The site posed a mixed chemical problem. Greasy and aromatic side chains lay beside polar and acidic ones, with exposed stretches of backbone between them, so a binder had to bury the first kind while giving hydrogen-bonding partners to the rest. The target was a SnoaL-like domain-containing protein from Actinomycetes, and the binder was an antibody Fv, with a heavy chain (H:) and a light chain (L:). Nothing here was measured in a lab: the structures were predicted, and each effect was called from a prediction model's own score for the interface. Residues are numbered sequentially along each chain as shown.

Target sequence: MTEIAERLDAYVRFWNTGTEHEQRACAEAAFTDGVEYRAQIGVLGGTQALIDFRNQFAAHMGPVALRLREQPQIHHGRARLRWEILTGDGAETSFATGTDVLHLEEDGRISSVTVFLDRAPEGFDPAAHD

Starting binder, the first parent sequence: VH: QVQLQESGAELVRPGASVKLSCKASGYTFTILGLNWVKQRPGQGLEWIGNIYTFDGRTNYNQKFKDKATLTVDKSSNTAYIQLSSPTSEDSAVYYCTRFFLEENYWGQGTTLTVSA VL: DIQLTQSPALMSASPGEKVTMTCSASSSVQSLYWYQQKPRSSPKPWIYLGSNLASGVPARFSGSGSGTSYSLTISSMEAEDAATYYCQQVYNGILTFGGGTKLELK

Co-folded model of the target and the binder:
């Protein structure tokens, strides 16, 4: 498969793996060292911040899974991923759906992730953002 | 401004059920779990349990499993803890708290006194 | 459940002294937090993820450690640092608190 497809696969696996070793391997495969992650909840910089974010989300929620809702669209150094986050036993409860816009470098590594919620989690208060 | 606003102090007789509330405002990630914590006078912090706003799922400290019932009203972003059959051992300050990375918020605490 | 043991339970320090207290976990943890609590007040967030200072925490505080052994250090004691400090972890939605270290000014 192409290098971009391998990078996007590592991106999805980064969210789904539980071991520290695999998380680091996925992050190194998917992201540039200076990756920026922009979501309504805030901006994270660097791969360690993303690893911390992913692990704290799991520590609070228990088992979580991210799945793509459709094939990625890729063009001109950008990728669009539409996803769903599932929680609970058997990953059966839909927490949220959203769309990520990825900036891809010449080697396919992700340098920027911009996150938009398509269906926010219940109880989410968008008015609390700046 | 993020705030967790707890209900006011309560004085109850033994056996009279009591329900305390925690209203969350100004926080976009409250759904990651709202926790209840007990602190008796001069003692440490004990986690009672949590509840996830988005689906109402709960986790309980086994010690409190038969004492506390956690619920949430999604429309008002308010969480509740109900204490069954209160005794003097339940006299304490009850905090609600939520946290995720650098975001970490505590209510002001609700003092519950169970009269002998 | 992961147990957290804080040592010492009680300690004193004079202004200017270096203070170190510990939090030991029965199993490895990734999500260790520290709180400062003064009498008649709610706990205040102090350190998150082992070493990151919460907003407003003086630079004289630091956190270190990983796995099962964590510490909170004050490089130079000040009167306002007298308080009780609690460590806390979260795993799979379950929280555990340490028993606390009471730090008194001497």
């Amino acid at each position: 498969m192409t290098e971009i497809a391998e990078r996007l696969d590592a991106y999805v696996r980064f969210w789904n793996t539980g071991t520290e070793h695999e998380q680091r391997a996925c992050a190194e495969a998917a992201f540039t060292d200076g990756v920026e992650y922009r979501a309504q909840i805030g901006v994270l910089g660097g791969t360690q911040a993303l690893i911390d974010f992913r692990n704290q989300f799991a520590a609070h929620m228990g088992p979580v899974a991210l799945r793509l809702r459709e094939q990625p669209q890729i063009h001109h150094g950008r990728a669009r991923l539409r996803w769903e986050i599932l929680t609970g036993d058997g990953a059966e409860t839909s927490f949220a759906t959203g769309t990520d816009v990825l900036h891809l470098e010449e080697d396919g590594r992700i340098s920027s992730v911009t996150v938009f919620l398509d269906r926010a989690p219940e109880g989410f208060d968008p008015a609390a953002h700046d | 401004q993020v705030q967790l606003q707890e209900s006011g102090a309560e004085l109850v007789r033994p056996g009279a059920s009591v329900k305390l509330s925690c209203k969350a405002s100004g926080y976009t990630f409250t759904i990651l779990g709202l926790n209840w914590v007990k602190q008796r006078p001069g003692q440490g912090l004990e986690w009672i349990g949590n509840i996830y706003t988005f689906d109402g799922r709960t986790n309980y400290n086994q010690k409190f499993k038969d004492k506390a019932t956690l619920t949430v009203d999604k429309s008002s972003n308010t969480a509740y803890i109900q204490l069954s059959s209160p005794t003097s051992e339940d006299s304490a300050v009850y905090y609600c708290t939520r946290f995720f990375l650098e975001e970490n918020y505590w209510g002001q605490g609700t003092t519950l006194t169970v009269s002998a | 459940d992961i147990q957290l043991t804080q040592s010492p339970a009680l300690m004193s320090a004079s202004p200017g002294e270096k203070v170190t207290m510990t939090c030991s976990a029965s199993s490895s943890v990734q999500s260790l937090y520290w709180y400062q609590q003064k009498p008649r007040s709610s706990p205040k967030p102090w350190i998150y993820l082992g070493s990151n200072l919460a907003s407003g925490v003086p630079a004289r505080f630091s956190g270190s450690g990983s796995g099962t052994s964590y510490s909170l250090t004050i490089s130079s004691m000040e009167a306002e640092d007298a308080a009780t400090y609690y460590c806390q972890q979260v795993y799979n939605g379950i929280l555990t608190f340490g028993g606390g270290t009471k730090l008194e000014l001497k």

In the starting model, H:Phe100 sat in CDR-H3 against the target's Phe53, Gln56, Phe57 and His60. H:Tyr52 and H:Phe54, both in CDR-H2, covered the target's Met61. On the light chain, L:Ser31 and L:Tyr33 hydrogen-bonded to the target's Gln56, while L:Asn92 and L:Gly93 paired backbone to backbone with its Ala59.

The first candidate combined H:isoleucine 31 to valine (CDR-H1), L:serine 31 to threonine (CDR-L1) and L:tyrosine 91 to serine (CDR-L3). H:Ile31 only grazed the target's Met61, Phe95 and Phe124, L:Ser31 hydrogen-bonded to Gln56, and L:Tyr91 lightly touched Ala59. Grafting the three mutations onto the parent sequence was predicted to loosen its grip on the target badly, so the parent stayed. The model gave no dependable placement for the new side chains, and the trio left no way to assign blame.

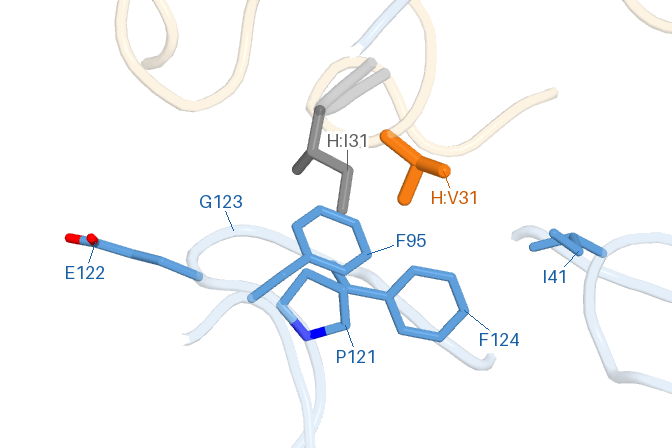
H:isoleucine 31 to valine, with the old side chain in gray, the new one in orange and target residues Ile41, Phe95, Pro121, Glu122, Gly123 and Phe124 in blue. Only one of the repeated predictions is pictured each time, with dashes for its possible hydrogen bonds; the text counts only contacts that most of the models share.

The next candidate carried H:threonine 28 to methionine (CDR-H1), L:leucine 49 to tyrosine (CDR-L2) and L:valine 90 to threonine (CDR-L3). H:Thr28 had packed against the target's Phe124 and His129, L:Leu49 against Asp52 and Gln56, and L:Val90 against Ala59 and His60. Triple variant -> predicted affinity loss, and a large one; the parent was kept. With no reliable docked model, the contacts could not explain it.

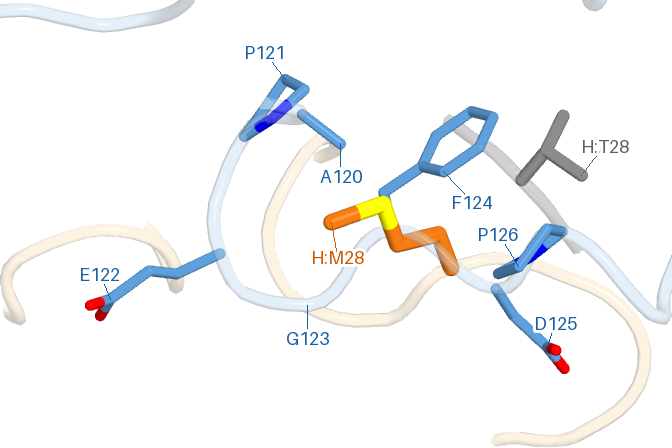
H:threonine 28 to methionine, laid onto the earlier design's pose, near target residues Ala120, Pro121, Glu122, Gly123, Phe124, Asp125 and Pro126.

L:glycine 93 to asparagine was then tried alone. This CDR-L3 glycine shared a backbone hydrogen bond with the target's Ala59. The likely effect of the mutation, as modelled, was that binding got much weaker, and the parent sequence stood. The new contacts could not be trusted, but the added side chain may have crowded a spot where glycine had none.

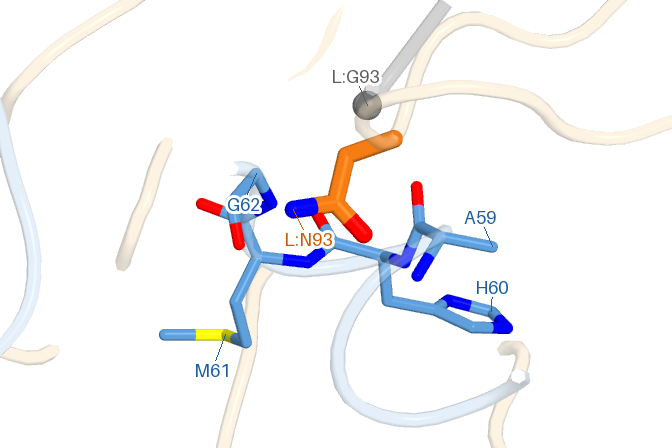
L:glycine 93 to asparagine, laid onto the earlier design's pose, near target residues Ala59, His60, Met61 and Gly62.

Another candidate joined H:leucine 101 to methionine (CDR-H3), L:tyrosine 33 to valine (CDR-L1) and L:leucine 49 to isoleucine (CDR-L2). All three old residues met the target's Gln56: H:Leu101 and L:Leu49 by packing, L:Tyr33 by a hydrogen bond. L:Leu49 also packed on Asp52. Engineered into the parent sequence, the three mutations were predicted to loosen binding to the target severely, and they were dropped. The model was too unsure to show new contacts. Valine's side chain cannot hydrogen-bond, which may have cost the link to Gln56, though the mutations were not separated.

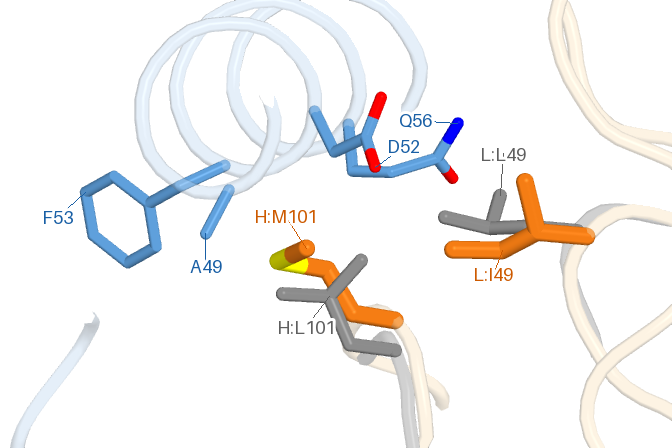
H:leucine 101 to methionine and L:leucine 49 to isoleucine, laid onto the earlier design's pose, near target residues Ala49, Asp52, Phe53 and Gln56.

H:isoleucine 31 to valine returned with H:phenylalanine 54 to tyrosine and L:glycine 93 to arginine. H:Ile31 was still a light contact, H:Phe54 packed on the target's Met61 and Phe95, and L:Gly93 held its backbone bond to Ala59. Computed for the trio: much weaker binding to the target, with the parent unchanged. No trustworthy pose came back. Arginine's bulk at L:93 may have contributed, but so may the others.

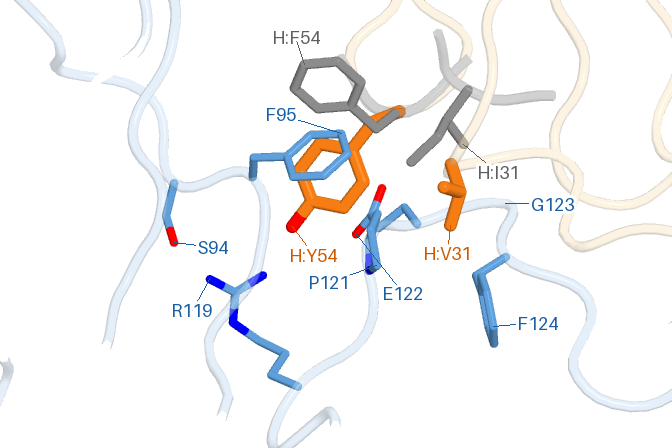
H:phenylalanine 54 to tyrosine and H:isoleucine 31 to valine, laid onto the earlier design's pose, near target residues Ser94, Phe95, Arg119, Pro121, Glu122, Gly123 and Phe124.

The following candidate changed one residue, H:phenylalanine 54 to glycine, removing the ring that had covered Met61 and Phe95. Re: this mutation on this binder — it was predicted to bind the target more tightly, and it became the new parent sequence. H:Gly54 made only slight contact with the target's Glu122 and Gly123. The contacts do not account for the gain; perhaps the large ring had been a poor fit there.

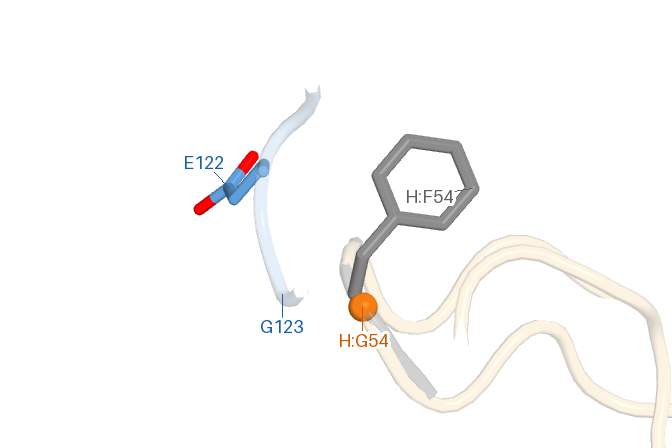
H:phenylalanine 54 to glycine, with the old binder laid onto the new pose, near target residues Glu122 and Gly123.

On that parent, H:phenylalanine 100 to isoleucine was paired with L:tyrosine 91 to phenylalanine. H:Phe100 packed against the target's Phe53, Gln56, Phe57 and His60; L:Tyr91 barely reached Ala59. Grafting the pair onto the parent sequence was expected to loosen its grip on the target greatly, and the parent remained. The model did not settle on an arrangement. Losing an aromatic ring among the target's aromatic residues is a plausible cause, though not an isolated one.

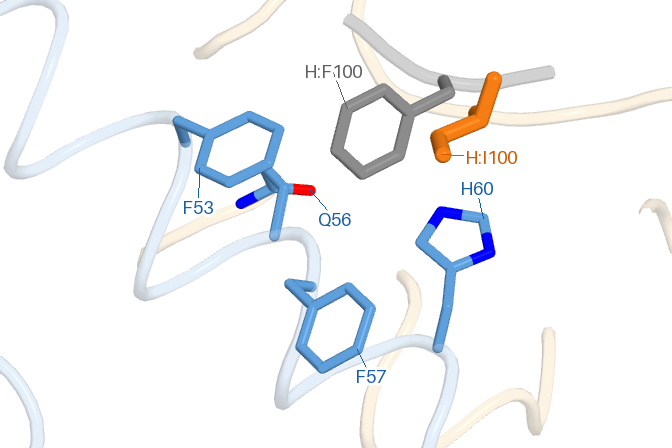
H:phenylalanine 100 to isoleucine, laid onto the earlier design's pose, near target residues Phe53, Gln56, Phe57 and His60.

The next pair was H:phenylalanine 99 to threonine (CDR-H3) and L:asparagine 92 to isoleucine (CDR-L3). H:Phe99 packed on the target's His60, and L:Asn92 bonded backbone to backbone with Ala59. Double variant -> predicted affinity loss, again large, and the parent was retained. New contacts were too uncertain to read. Threonine is smaller than phenylalanine and not aromatic, so cover over His60 may have been lost.

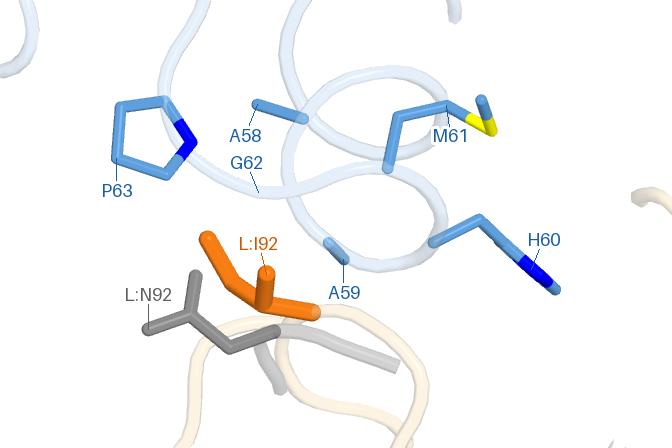
L:asparagine 92 to isoleucine, laid onto the earlier design's pose, near target residues Ala58, Ala59, His60, Met61, Gly62 and Pro63.

Then came H:glycine 33 to proline (CDR-H1) with L:glutamine 30 to aspartate (CDR-L1). H:Gly33 had no steady contact, and L:Gln30 only skimmed the target's Glu20, Asn55 and Gln56. The likely effect of the pair, by the model's score, was that binding got stronger, and both entered the parent sequence. H:Pro33 lightly met His60, and the backbone of L:Asp30 hydrogen-bonded to Gln56. Elsewhere H:Tyr27 gained packing on Ala128, while H:Leu101 lost Asp52. The extra bond may have helped, but the two mutations were never split.

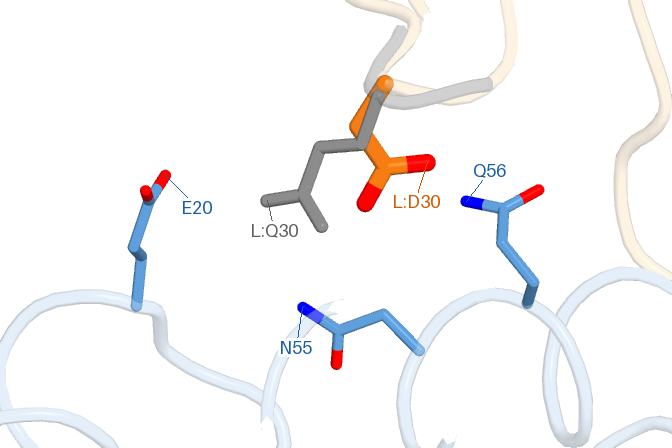
L:glutamine 30 to aspartate, near target residues Glu20, Asn55 and Gln56.

A further candidate had H:isoleucine 31 to valine, H:tyrosine 52 to leucine and L:asparagine 92 to tyrosine. In this parent H:Ile31 packed on the target's Phe95, Pro121 and Phe124, H:Tyr52 packed on Met61 and hydrogen-bonded to the backbone of His60, and L:Asn92 kept its backbone bond to Ala59. Engineered into the parent sequence, the trio was predicted to loosen binding to the target sharply, so it was set aside. H:Val31 lost Phe124, and H:Leu52 kept only Met61. L:Tyr92 kept Ala59 and added Gly62 and Pro63. Leucine cannot replace tyrosine's hydrogen bond, a likely part of the cost.

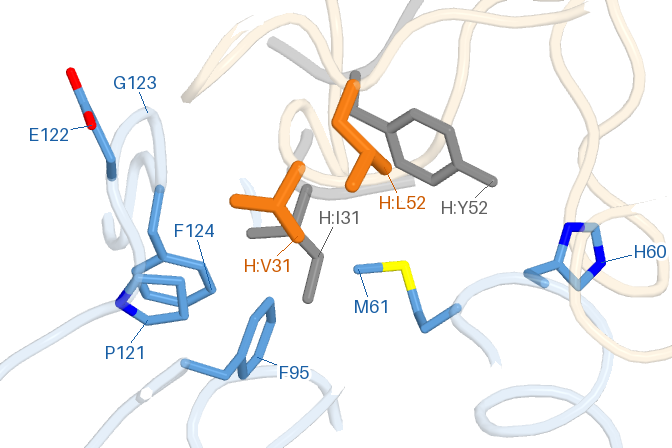
H:isoleucine 31 to valine and H:tyrosine 52 to leucine, near target residues His60, Met61, Phe95, Pro121, Glu122, Gly123 and Phe124.

H:glycine 26 to histidine (CDR-H1) was next combined with H:isoleucine 31 to valine and L:leucine 49 to isoleucine. H:Gly26 had no steady contact; H:Ile31 covered Phe95, Pro121 and Phe124, and L:Leu49 covered Asp52 and Gln56. Computed for the three together: tighter binding to the target, and all three joined the parent sequence. H:Val31 and L:Ile49 kept their predecessors' contacts, while H:His26 just met Ala128. H:Leu101 regained Asp52 as H:Tyr27 lost its packing on Ala128. So small a reshuffle does not clearly explain the gain.

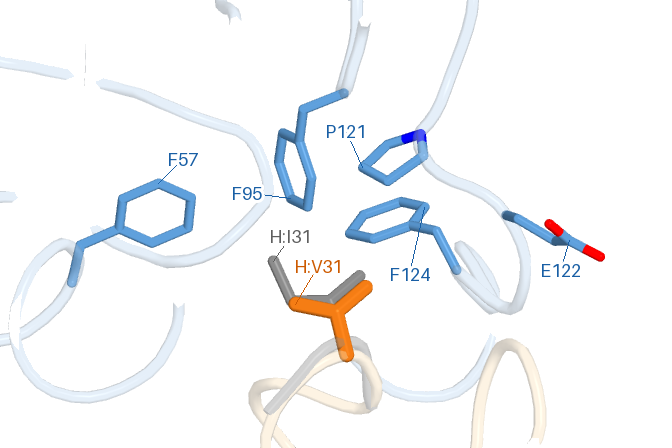
H:isoleucine 31 to valine, near target residues Phe57, Phe95, Pro121, Glu122 and Phe124.

H:glycine 54 to aspartate followed alone, at the CDR-H2 position that lay lightly against the target's Glu122 and Gly123. Re: this mutation on this binder — it was predicted to bind the target far more loosely, and glycine stayed in the parent. No firm pose was available, but a negative charge near Glu122 would be expected to repel.

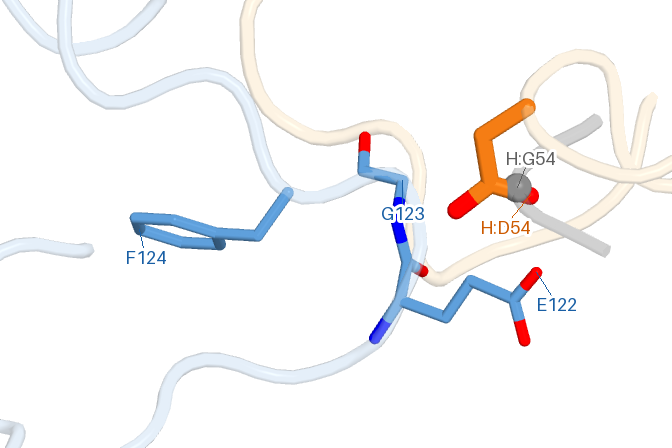
H:glycine 54 to aspartate, laid onto the earlier design's pose, near target residues Glu122, Gly123 and Phe124.

L:tyrosine 33 to proline and L:tyrosine 91 to alanine were tried together. L:Tyr33 hydrogen-bonded to the target's Gln56, and L:Tyr91 lightly touched Ala59. Grafting both onto the parent sequence was predicted to loosen its grip on the target heavily, and neither was kept. The modelled interface was not dependable. Proline's side chain cannot hydrogen-bond, so the loss of the Gln56 link is one possible reason.

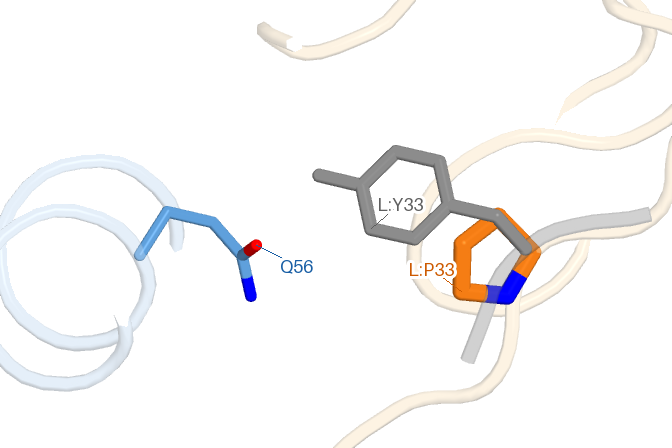
L:tyrosine 33 to proline, laid onto the earlier design's pose, near target residue Gln56.

The next candidate held H:phenylalanine 29 to valine (CDR-H1), H:tyrosine 52 to leucine and L:asparagine 92 to tyrosine. H:Phe29 packed on the target's Ile41, Phe53 and Phe57; H:Tyr52 and L:Asn92 had their usual bonds to the backbones of His60 and Ala59. Triple variant -> predicted affinity loss, plain rather than large, and the parent held. H:Val29 had no steady contact, and H:Leu52 again kept Met61 without the hydrogen bond. L:Tyr92 again added Gly62 and Pro63. The smaller valine probably fell short of the greasy patch.

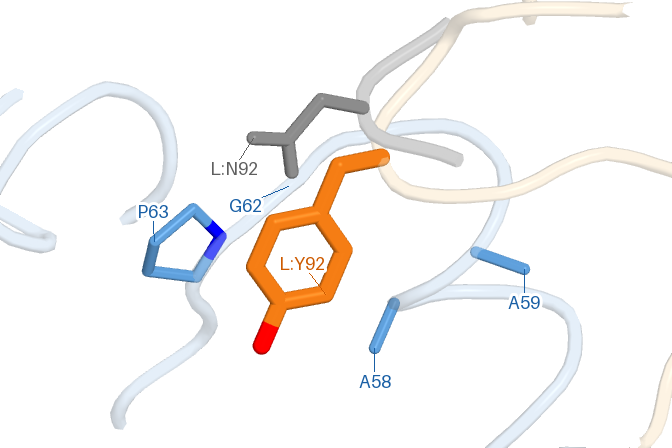
L:asparagine 92 to tyrosine, near target residues Ala58, Ala59, Gly62 and Pro63.

H:tyrosine 27 to lysine (CDR-H1), H:phenylalanine 100 to isoleucine and L:tyrosine 33 to phenylalanine came as a set. H:Tyr27 hardly met the target's Ala128, H:Phe100 filled its place among Phe53, Gln56, Phe57 and His60, and L:Tyr33 hydrogen-bonded to Gln56. The likely effect of the set, as computed, was that binding got much weaker, and the parent stayed. The binder shifted on the target: H:Ile100 had no steady contact, L:Phe33 touched Gln56 only lightly, and H:Lys27 lay near Asp130. H:Thr30 lost its bond to the backbone of Gly123, and new contacts from H:Phe29, H:Leu101 and H:Glu102 did not make up the difference. Loss of the ring at H:100 may have mattered most, but this was not isolated.

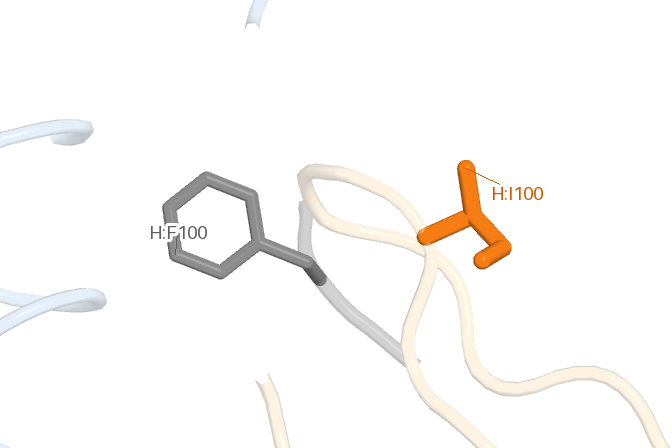
H:phenylalanine 100 to isoleucine, with the old binder laid onto the new pose and no target residue close enough to be drawn.

L:glycine 93 to valine was tested singly, at the same backbone bond to Ala59. Engineered into the parent sequence, the mutation was predicted to loosen binding to the target, by a plain margin, and it was not adopted. The backbone bond survived, L:Val93 packed on Met61, and L:Tyr33 gained packing on Gln56. Those contacts do not explain the loss; crowding by the added side chain is only a guess.

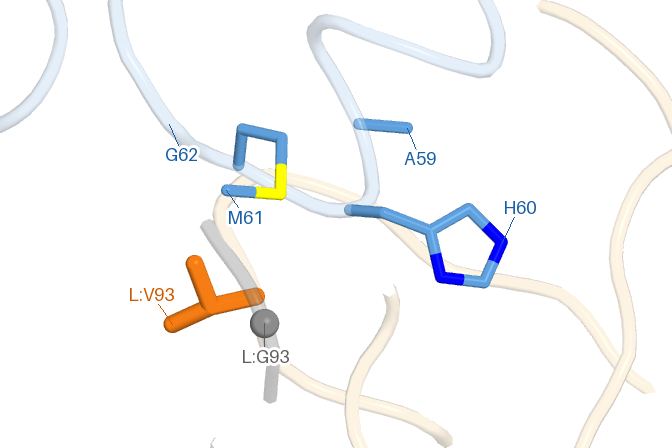
L:glycine 93 to valine, near target residues Ala59, His60, Met61 and Gly62.

Another candidate brought H:threonine 30 to serine (CDR-H1), H:aspartate 55 to proline (CDR-H2) and H:phenylalanine 100 to tyrosine. H:Thr30 hydrogen-bonded to the backbone of the target's Gly123, H:Asp55 was a faint contact with Glu122, and H:Phe100 sat in its aromatic setting. Computed for the trio: much weaker binding to the target, leaving the parent as it was. The binder was placed elsewhere, with H:Tyr100 on Met1, Ala5 and Pro72, H:Pro55 on Ala65 and Leu86, and H:Ser30 free. Tyrosine's added hydroxyl may have suited the greasy surroundings poorly, though any of the three could have moved the binder.

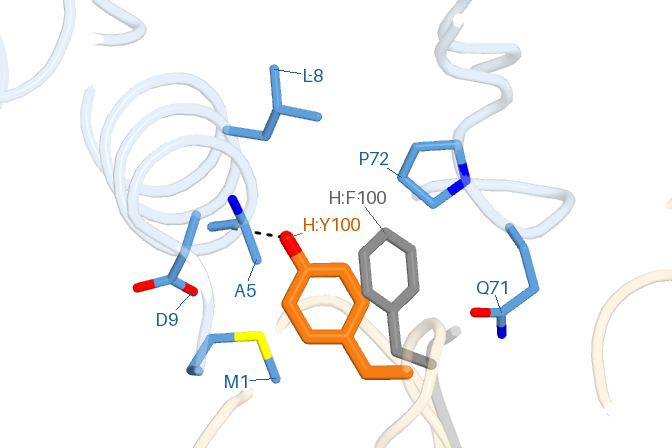
H:phenylalanine 100 to tyrosine, with the old binder laid onto the new pose, near target residues Met1, Ala5, Leu8, Asp9, Gln71 and Pro72.

The best design overall was therefore the last parent sequence, with H:His26, H:Val31, H:Pro33, H:Gly54, L:Asp30 and L:Ile49. It was predicted to bind far better than the starting binder.

Final binder: VH: QVQLQESGAELVRPGASVKLSCKASHYTFTVLPLNWVKQRPGQGLEWIGNIYTGDGRTNYNQKFKDKATLTVDKSSNTAYIQLSSPTSEDSAVYYCTRFFLEENYWGQGTTLTVSA VL: DIQLTQSPALMSASPGEKVTMTCSASSSVDSLYWYQQKPRSSPKPWIYIGSNLASGVPARFSGSGSGTSYSLTISSMEAEDAATYYCQQVYNGILTFGGGTKLELK

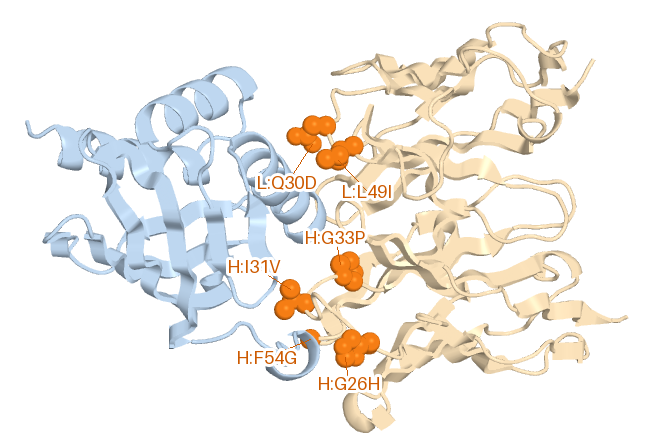
The whole final complex, with the target in pale blue, the binder in pale orange and the side chains that differ from the start as orange spheres.

For this target, the predictions favored an aromatic core on the heavy chain. Phenylalanine at H:100 faced Phe53, Gln56, Phe57 and His60, and isoleucine or tyrosine there appeared only in losing combinations. Phenylalanine at H:29 and H:99 and tyrosine at H:52 looked worth keeping for similar, equally unisolated reasons. H:31 needed a modest greasy side chain, and valine served in the best design despite its earlier losing company. Isoleucine likewise served at L:49. On the light chain, tyrosine at L:33 offered Gln56 a hydrogen bond, and every replacement came in a losing set.

The clearest lessons came from single mutations. H:54 favored glycine over phenylalanine, and aspartate, beside Glu122, was to be avoided. L:93 favored glycine, since asparagine and valine each lost alone. Histidine at H:26, proline at H:33 and aspartate at L:30 came in with winning sets, so their separate worth remained open.